The target is a DUF2288 domain-containing protein from Pseudomonadota.

Target sequence: MSEAQSPSPLYLKLLAETAQIGWSELERFFARGVLLKVARDLDLVSVAESVASDDTKQVAKWLAAGLLERVQAETATDFAARDPELWAVVVSPWVCVQERSGAPS

Starting antibody Fv, numbered sequentially along each chain: VH: EVQLQQSGAEVVRSGASVKLSCTASGFTLSSSTMHWVKQRPEKGLEWIGWIAPGGLSRYVPKFQGKATMTADTSSNTAYLQLSSLTSEDTAVYYCNANVDEGFEPFEYWGQGTLVTVSA VL: DIVMTQSQKFMSTSVGDRVSITCKASQNIDSYLAWYQQKPGQSPKLMIYSASNRATGVPDRFTGSGSGTDFTLTISNMQSEDLADYFCQQDYQFPFTFGAGTKLELK

Computed backbone of the complex, before any changes:
């Protein structure tokens, strides 16, 4: 039985809308205060789905654990300097971003 | 309550420099971006640039060399320095911030600081 | 830079009127458009963000519409406290730029 493995229609939509993007194109969202960093060990699309569906219990858990946070100035400075591989998906007004393919830091 | 308190009006000589301040209360600058906007009568509003404490900043090209933005997280204060002042620099200067809890861009504005450049 | 054009510098109106203020962008900005109100001696106040979302505390009579290049701020049932300058601003890309403003005046 694969009942627990089936992704929702919303998940599939957000997955299709998830794209690799450079910091220069994300910087305007940081300046607006709507850029959310997703920890490397989370599934970006699952986090975006929970934000999109207003799952406040799950979002609160990630926030408390530091696994989801508004991008801070130190992180923005680091991304601007390194231009790492970033993946993002828009969940209006938010943009969720995750760094991939680098060493954890 | 979020509040941005700007320094008082300045009358300065042409060719001099001035440093304006914007002190935040109700939020921490290290978690936000601070923006500076210039307003002249009949000329409208112009974005100068923004700073995130820790060094990341962006200036509108016409203000590079004219304006220098800095921030001091220990005093929760952002600064705008204007150099080589001319009559074109006579304006009201606003600070503006995006804060942690809001979706609304550029929601909080300081009261503005009038800079008057005299000959 | 993206140029924001408000073709009417002044608009005459009366209490109770429906007023529409337009703003045109020099290129597509999707819905990254804000409207500000400014009264004499005051800082700008955010009224509308993302083209159509009312900011906190803004009365229902203020409505933003449009996308792409053409945007409208509509005030239904105009009140005396709505007399002010109104500016559009794009936050699609840096530098964020403003329209020259539209001043509402009593007839």
């Amino acid at each position: 039985m694969s009942e627990a493995q089936s992704p929702s229609p919303l998940y599939l939509k957000l997955l299709a809308e998830t794209a690799q993007i450079g910091w220069s194109e994300l910087e305007r969202f940081f300046a607006r205060g709507v850029l959310l960093k997703v920890a490397r060990d989370l599934d970006l699309v699952s986090v975006a789905e929970s934000v999109a569906s207003d799952d406040t219990k799950q979002v609160a858990k990630w926030l408390a654990a530091g696994l989801l946070e508004r991008v801070q100035a130190e992180t923005a400075t680091d991304f601007a300097a390194r231009d790492p591989e970033l993946w993002a998906v828009v969940v209006s007004p938010w943009v969720c971003v995750q760094e991939r393919s680098g060493a954890p830091s | 309550e979020v509040q941005l308190q700007q320094s008082g009006a300045e009358v300065v000589r042409s060719g001099a420099s001035v440093k304006l301040s914007c002190t935040a209360s109700g939020f921490t600058l290290s978690s936000s971006t601070m923006h500076w906007v210039k307003q002249r009568p009949e000329k409208g509003l112009e974005w100068i640039g923004w700073i995130a404490p820790g060094g990341l900043s962006r200036y509108v090209p016409k203000f590079q060399g004219k304006a220098t933005m800095t921030a001091d997280t220990s005093s929760n204060t952002a600064y705008l320095q204007l150099s080589s002042l001319t009559s074109e620099d006579t304006a009201v200067y606003y600070c503006n911030a995006n804060v942690d809890e809001g979706f609304e861009p550029f929601e909080y504005w300081g009261q503005g600081t009038l800079v008057t450049v005299s000959a | 830079d993206i140029v924001m054009t408000q073709s009417q510098k002044f608009m005459s109106t009366s209490v109770g009127d429906r007023v529409s203020i337009t703003c045109k962008a020099s290129q597509n900005i999707d819905s990254y458009l804000a409207w500000y109100q400014q009264k004499p001696g005051q800082s700008p106040k955010l009224m509308i963000y993302s083209a159509s979302n009312r900011a906190t505390g803004v009365p229902d009579r203020f409505t933003g519409s449009g996308s792409g290049t053409d945007f409208t701020l509509t005030i239904s049932n105009m009140q005396s406290e709505d007399l002010a300058d109104y500016f559009c601003q794009q936050d699609y890309q840096f530098p964020f730029t403003f329209g020259a403003g539209t001043k509402l005046e009593l007839k």

Every structure and every effect on binding described here comes from computation rather than from an experiment.

The first design, heavy-chain L56E + D100N + light-chain D91S, scores far below the starting antibody, our initial reference. Originally, heavy-chain L56 lies against target F30, A76 and T77, while heavy-chain D100 and light-chain D91 form salt bridges with target R70 and R32, respectively. The variant cannot be placed reliably, so its contacts cannot tell us which change matters.

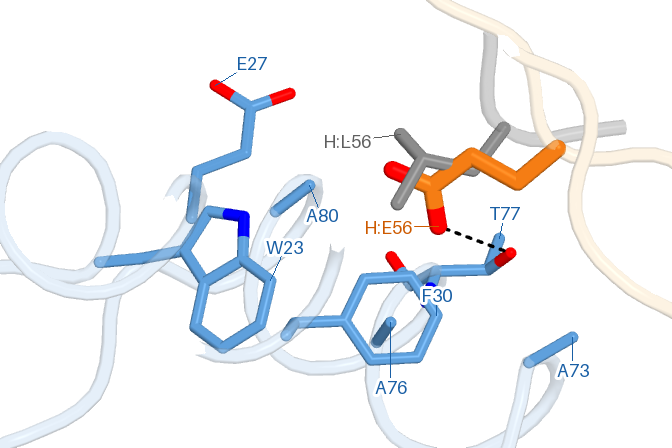
Heavy-chain L56E near target F30, A76 and T77, with the old side chain gray, the new one orange and target residues blue. Dashes in these pictures mark polar contacts in a single prediction; the discussion ignores those that don't recur across predictions.

Heavy-chain F103M + light-chain D91Y gives a large predicted loss. It removes a ring that rests on target P93 and W94 and, again, the carboxylate paired with target R32. Losing that charge is a plausible shared cause, though this variant also lacks a trustworthy pose.

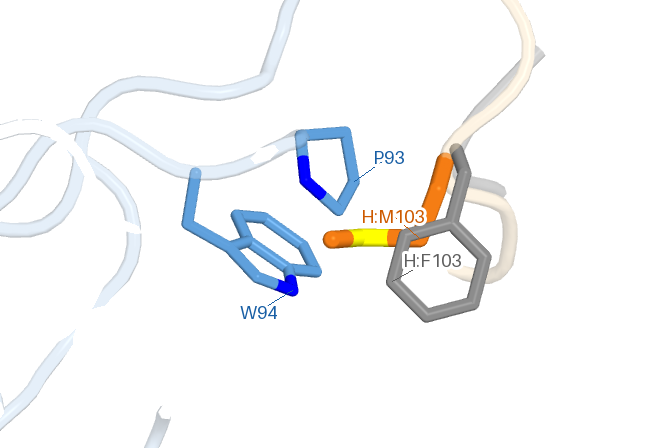
Heavy-chain F103M, laid onto the reference pose beside target P93 and W94.

Heavy-chain L56S + G102S + light-chain F96K is predicted to be severely damaging. Polar side chains replace the leucine on target F30 and the phenylalanine on target A31; the glycine only grazes target R70 and W94. Lost nonpolar packing may be responsible, but the new arrangement is too uncertain to interpret.

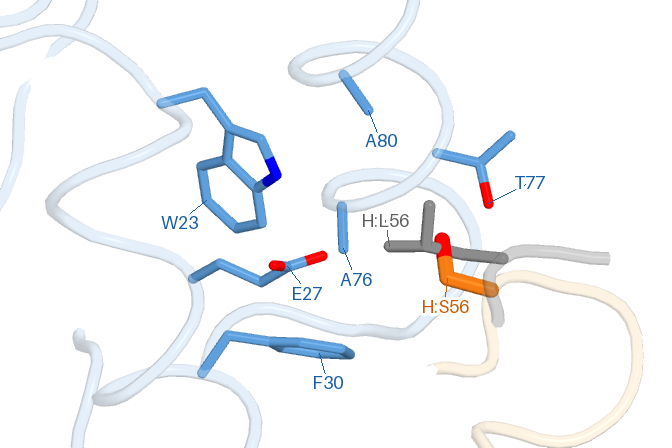
Heavy-chain L56S with target F30, A76 and T77.

Heavy-chain D100F brings a large predicted gain and becomes the reference. The aspartate's salt bridge and backbone hydrogen bond to target R70 give way to a ring lying against target G33, V34, R70 and W94. Nearby contacts shift too: heavy-chain N98 and V99 lose hydrogen bonds, heavy-chain S31 gains one to target R70, and heavy-chain F103 trades target P93 for V59. This patch apparently rewards hydrophobic bulk over charge pairing.

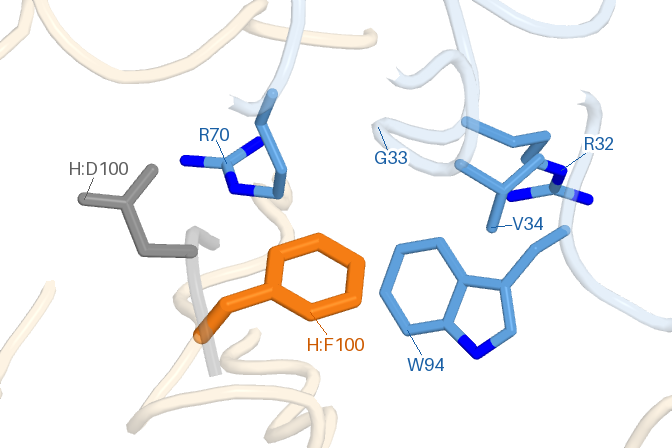
Heavy-chain D100F among target G33, V34, R70 and W94.

Heavy-chain G54N + light-chain Y92H is expected to help, and both changes carry forward. Where glycine has no lasting contact, asparagine touches target A73 and hydrogen-bonds to its backbone and to target T77. Heavy-chain W50 also gains a hydrogen bond to target E27. The histidine keeps the tyrosine's backbone bond to target R28, making the asparagine the likelier contributor, although neither is tested alone.

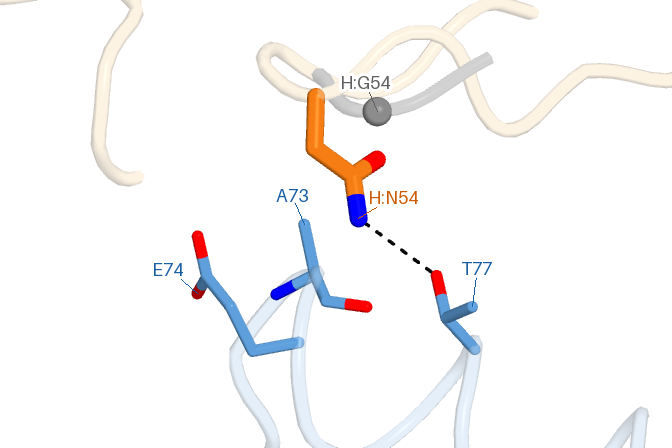
Heavy-chain G54N beside target A73, E74 and T77.

Heavy-chain T33V + G102E scores level with the reference and is not kept. Valine settles against target F30 and A31, which threonine now only brushes, while heavy-chain position 102 has no stable contact either way. The added packing brings no evident net benefit in this pairing.

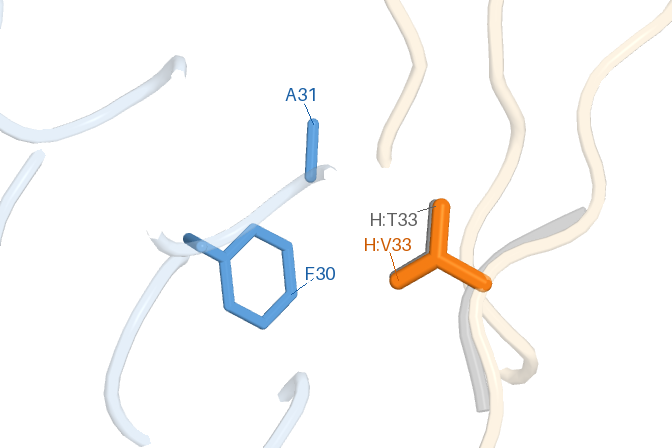
Heavy-chain T33V with target F30 and A31.

Heavy-chain P53I + R58L is expected to hurt badly. Isoleucine gives up the proline's contact with target A73, and leucine scarcely reaches target E27, the arginine's salt-bridge partner. The bond from heavy-chain W50 to that glutamate also disappears, so an unpaired carboxylate may account for part of the loss.

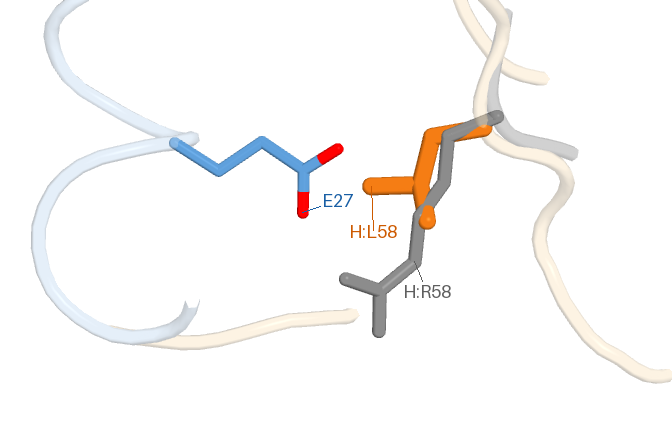
Heavy-chain R58L opposite target E27.

Heavy-chain S32A + V99M + F100M scores above the reference and replaces it. Heavy-chain M100 retains target R70 and W94 but releases G33 and V34, and the other two new residues merely skim the target. Meanwhile, heavy-chain T33 and P105 and light-chain D91 gain packing against target A31, W94 and R32, respectively. Perhaps the flexible methionine lets neighboring loops seat better, but the changes cannot be separated.

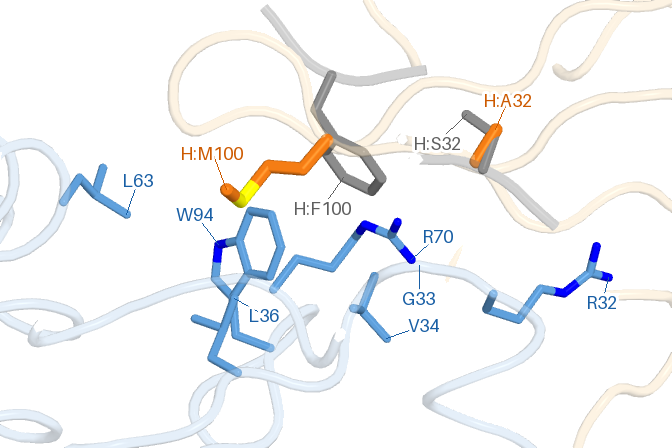
Heavy-chain F100M + S32A near target G33, V34, R70 and W94.

Heavy-chain S31D is predicted to be tolerated without benefit, so serine stays. Both residues bond to target R70 through their backbone, which probably explains the indifference; the added carboxylate forms no salt bridge.

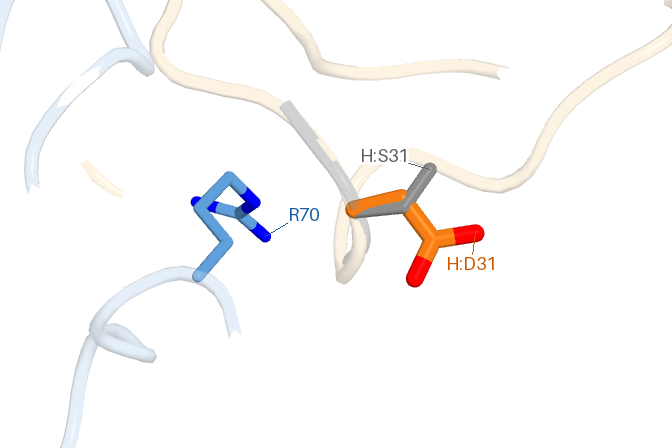
Heavy-chain S31D next to target R70.

With heavy-chain N54G + M100F + F103G comes a predicted loss. Removing the asparagine removes its bonds to target A73 and T77, and removing the heavy-chain F103 ring vacates a hydrophobic patch of target L36, V51, V59, L63 and W94. Heavy-chain F100 now meets target F30, Q72 and A73 instead of its earlier partners, suggesting that the interface rearranges without those anchors.

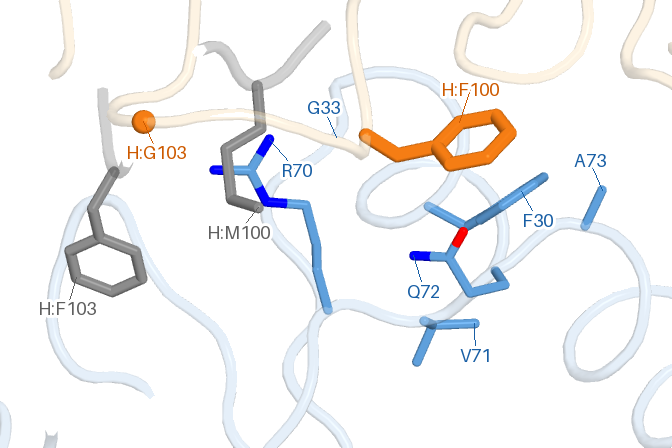
Heavy-chain M100F + F103G near target F30, R70, Q72 and A73, with the old binder laid onto the new pose.

Heavy-chain T33S + light-chain Y49W + F96M scores far below the reference. Tryptophan adds target S92 to the tyrosine's contact with P93, but serine loosens from target A31, and methionine keeps target R32 while losing R28. Heavy-chain W50 and R58 also lose contacts with target E27. These losses seem to outweigh the added surface.

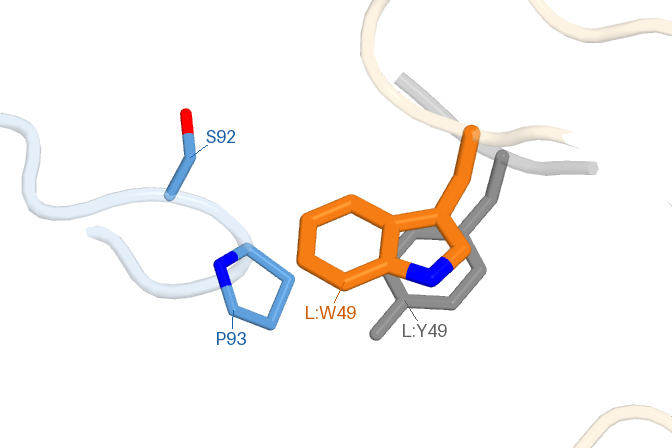
Light-chain Y49W alongside target S92 and P93.

Light-chain N53G is predicted to be neutral, and the reference stands. The asparagine's glancing contact with target S92 disappears, as does light-chain F94 packing against target A31, while light-chain S50 picks up a hydrogen bond to target S92. The asparagine looks dispensable.

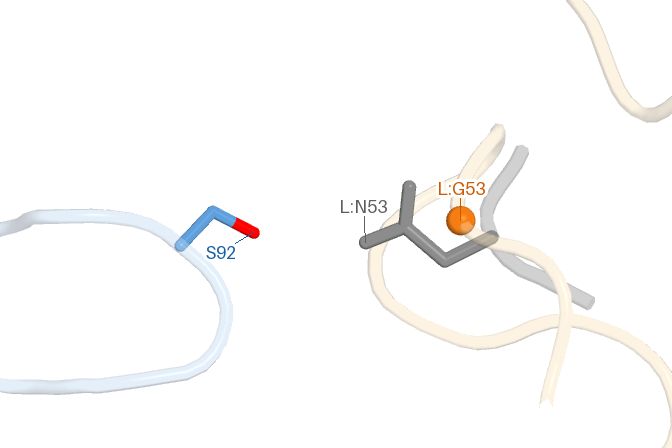
Light-chain N53G near target S92.

For heavy-chain T33S + N54E + light-chain F96L, the predicted loss is large. Serine finds hydrogen bonds to target F30 and R70, but glutamate only leans on target T77, without the asparagine's bonds. Leucine abandons target R28 and R32, and the latter also loses its salt bridge to heavy-chain E107 and its hydrogen bond to light-chain Q89. Either disrupted site could be responsible.

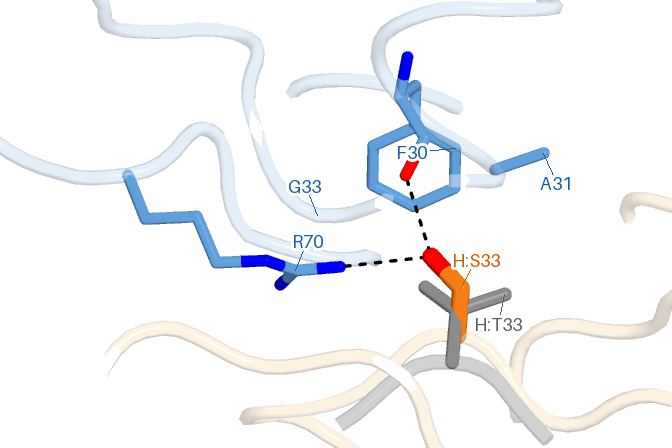
Heavy-chain T33S with target F30, A31 and R70.

Heavy-chain S30W + T33V + P53A is predicted to be advantageous and becomes the reference. Tryptophan turns a marginal position into one that lies against target E74 and makes a backbone bond to target R70. Valine adds target F30 to the A31 contact, while alanine lets go of target A73. Since valine brought no gain in its earlier pairing, the tryptophan is a tempting explanation, though unproven.

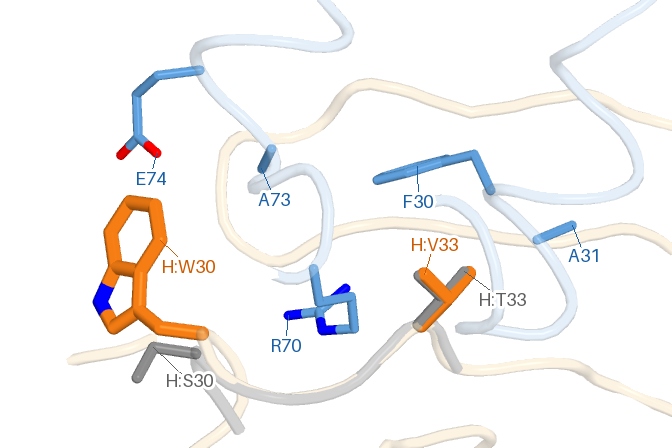
Heavy-chain T33V + S30W with target F30, A31, R70 and E74.

Heavy-chain S31V + L56P + light-chain S50W is expected to hurt. Valine preserves the backbone bond to target R70, proline touches target F30 as well as A76, and tryptophan covers target F29, V90, S92 and P93, where serine hardly made contact. However, heavy-chain W50 loses its bond to target E27, and heavy-chain N54 leaves target A73, possibly because proline reshapes their loop.

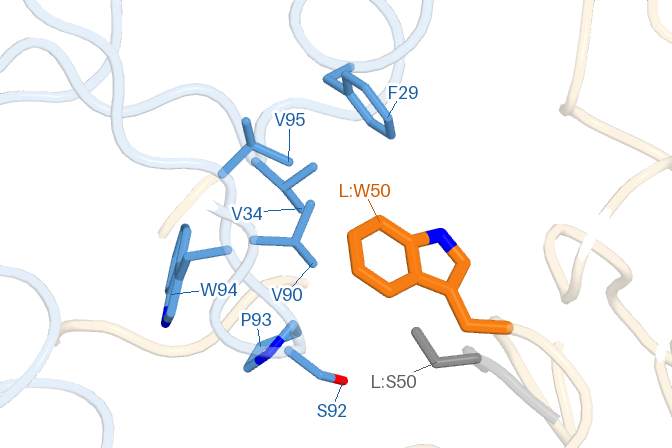
Light-chain S50W beside target F29, V90, S92 and P93.

The best design therefore carries heavy-chain S30W + S32A + T33V + P53A + G54N + V99M + D100M + light-chain Y92H. It scores far above the start in predicted binding, and its interface is modelled with confidence.

Final sequence: VH: EVQLQQSGAEVVRSGASVKLSCTASGFTLWSAVMHWVKQRPEKGLEWIGWIAANGLSRYVPKFQGKATMTADTSSNTAYLQLSSLTSEDTAVYYCNANMMEGFEPFEYWGQGTLVTVSA VL: DIVMTQSQKFMSTSVGDRVSITCKASQNIDSYLAWYQQKPGQSPKLMIYSASNRATGVPDRFTGSGSGTDFTLTISNMQSEDLADYFCQQDHQFPFTFGAGTKLELK

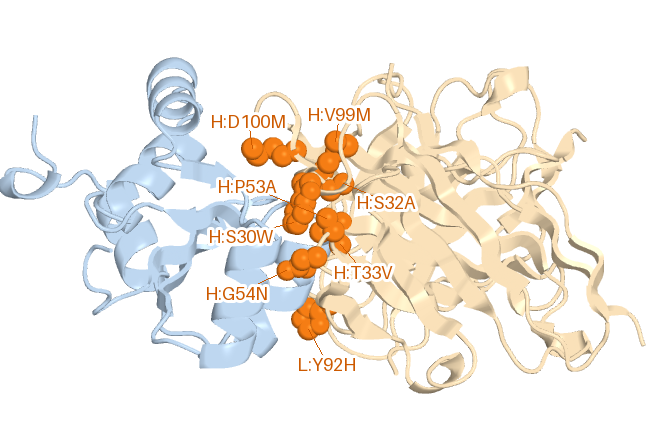
The final complex, with the target pale blue, the binder pale orange and side chains that differ from the start as orange spheres.

The predictions favor a binder that surrounds the target helix from E27 to R32 with complementary charges and nonpolar packing. Target E27 takes an arginine at heavy-chain 58 and a hydrogen-bonding tryptophan at heavy-chain 50. Target R32 takes acids at light-chain 91 and heavy-chain 107, supported by light-chain Q89 and the ring of light-chain F96. Between them, heavy-chain V33, H35 and W50 cover the target F30 and A31 surface.

Beyond that helix, the models prefer hydrophobic side chains at heavy-chain 100 and 103, around target W94; replacing the acid at 100 is the only gain traced to a single change. They also favor a hydrogen-bonding amide at heavy-chain 54 for target A73 and T77, and possibly a large aromatic at heavy-chain 30 against target E74.

Designs score lower when they remove the charged partners of target E27 or R32, replace heavy-chain N54, L56 or F103 or light-chain F96, or add peripheral bulk while central hydrogen bonds are lost. Each of those warnings rests on combined changes, so the share of any one position remains an inference.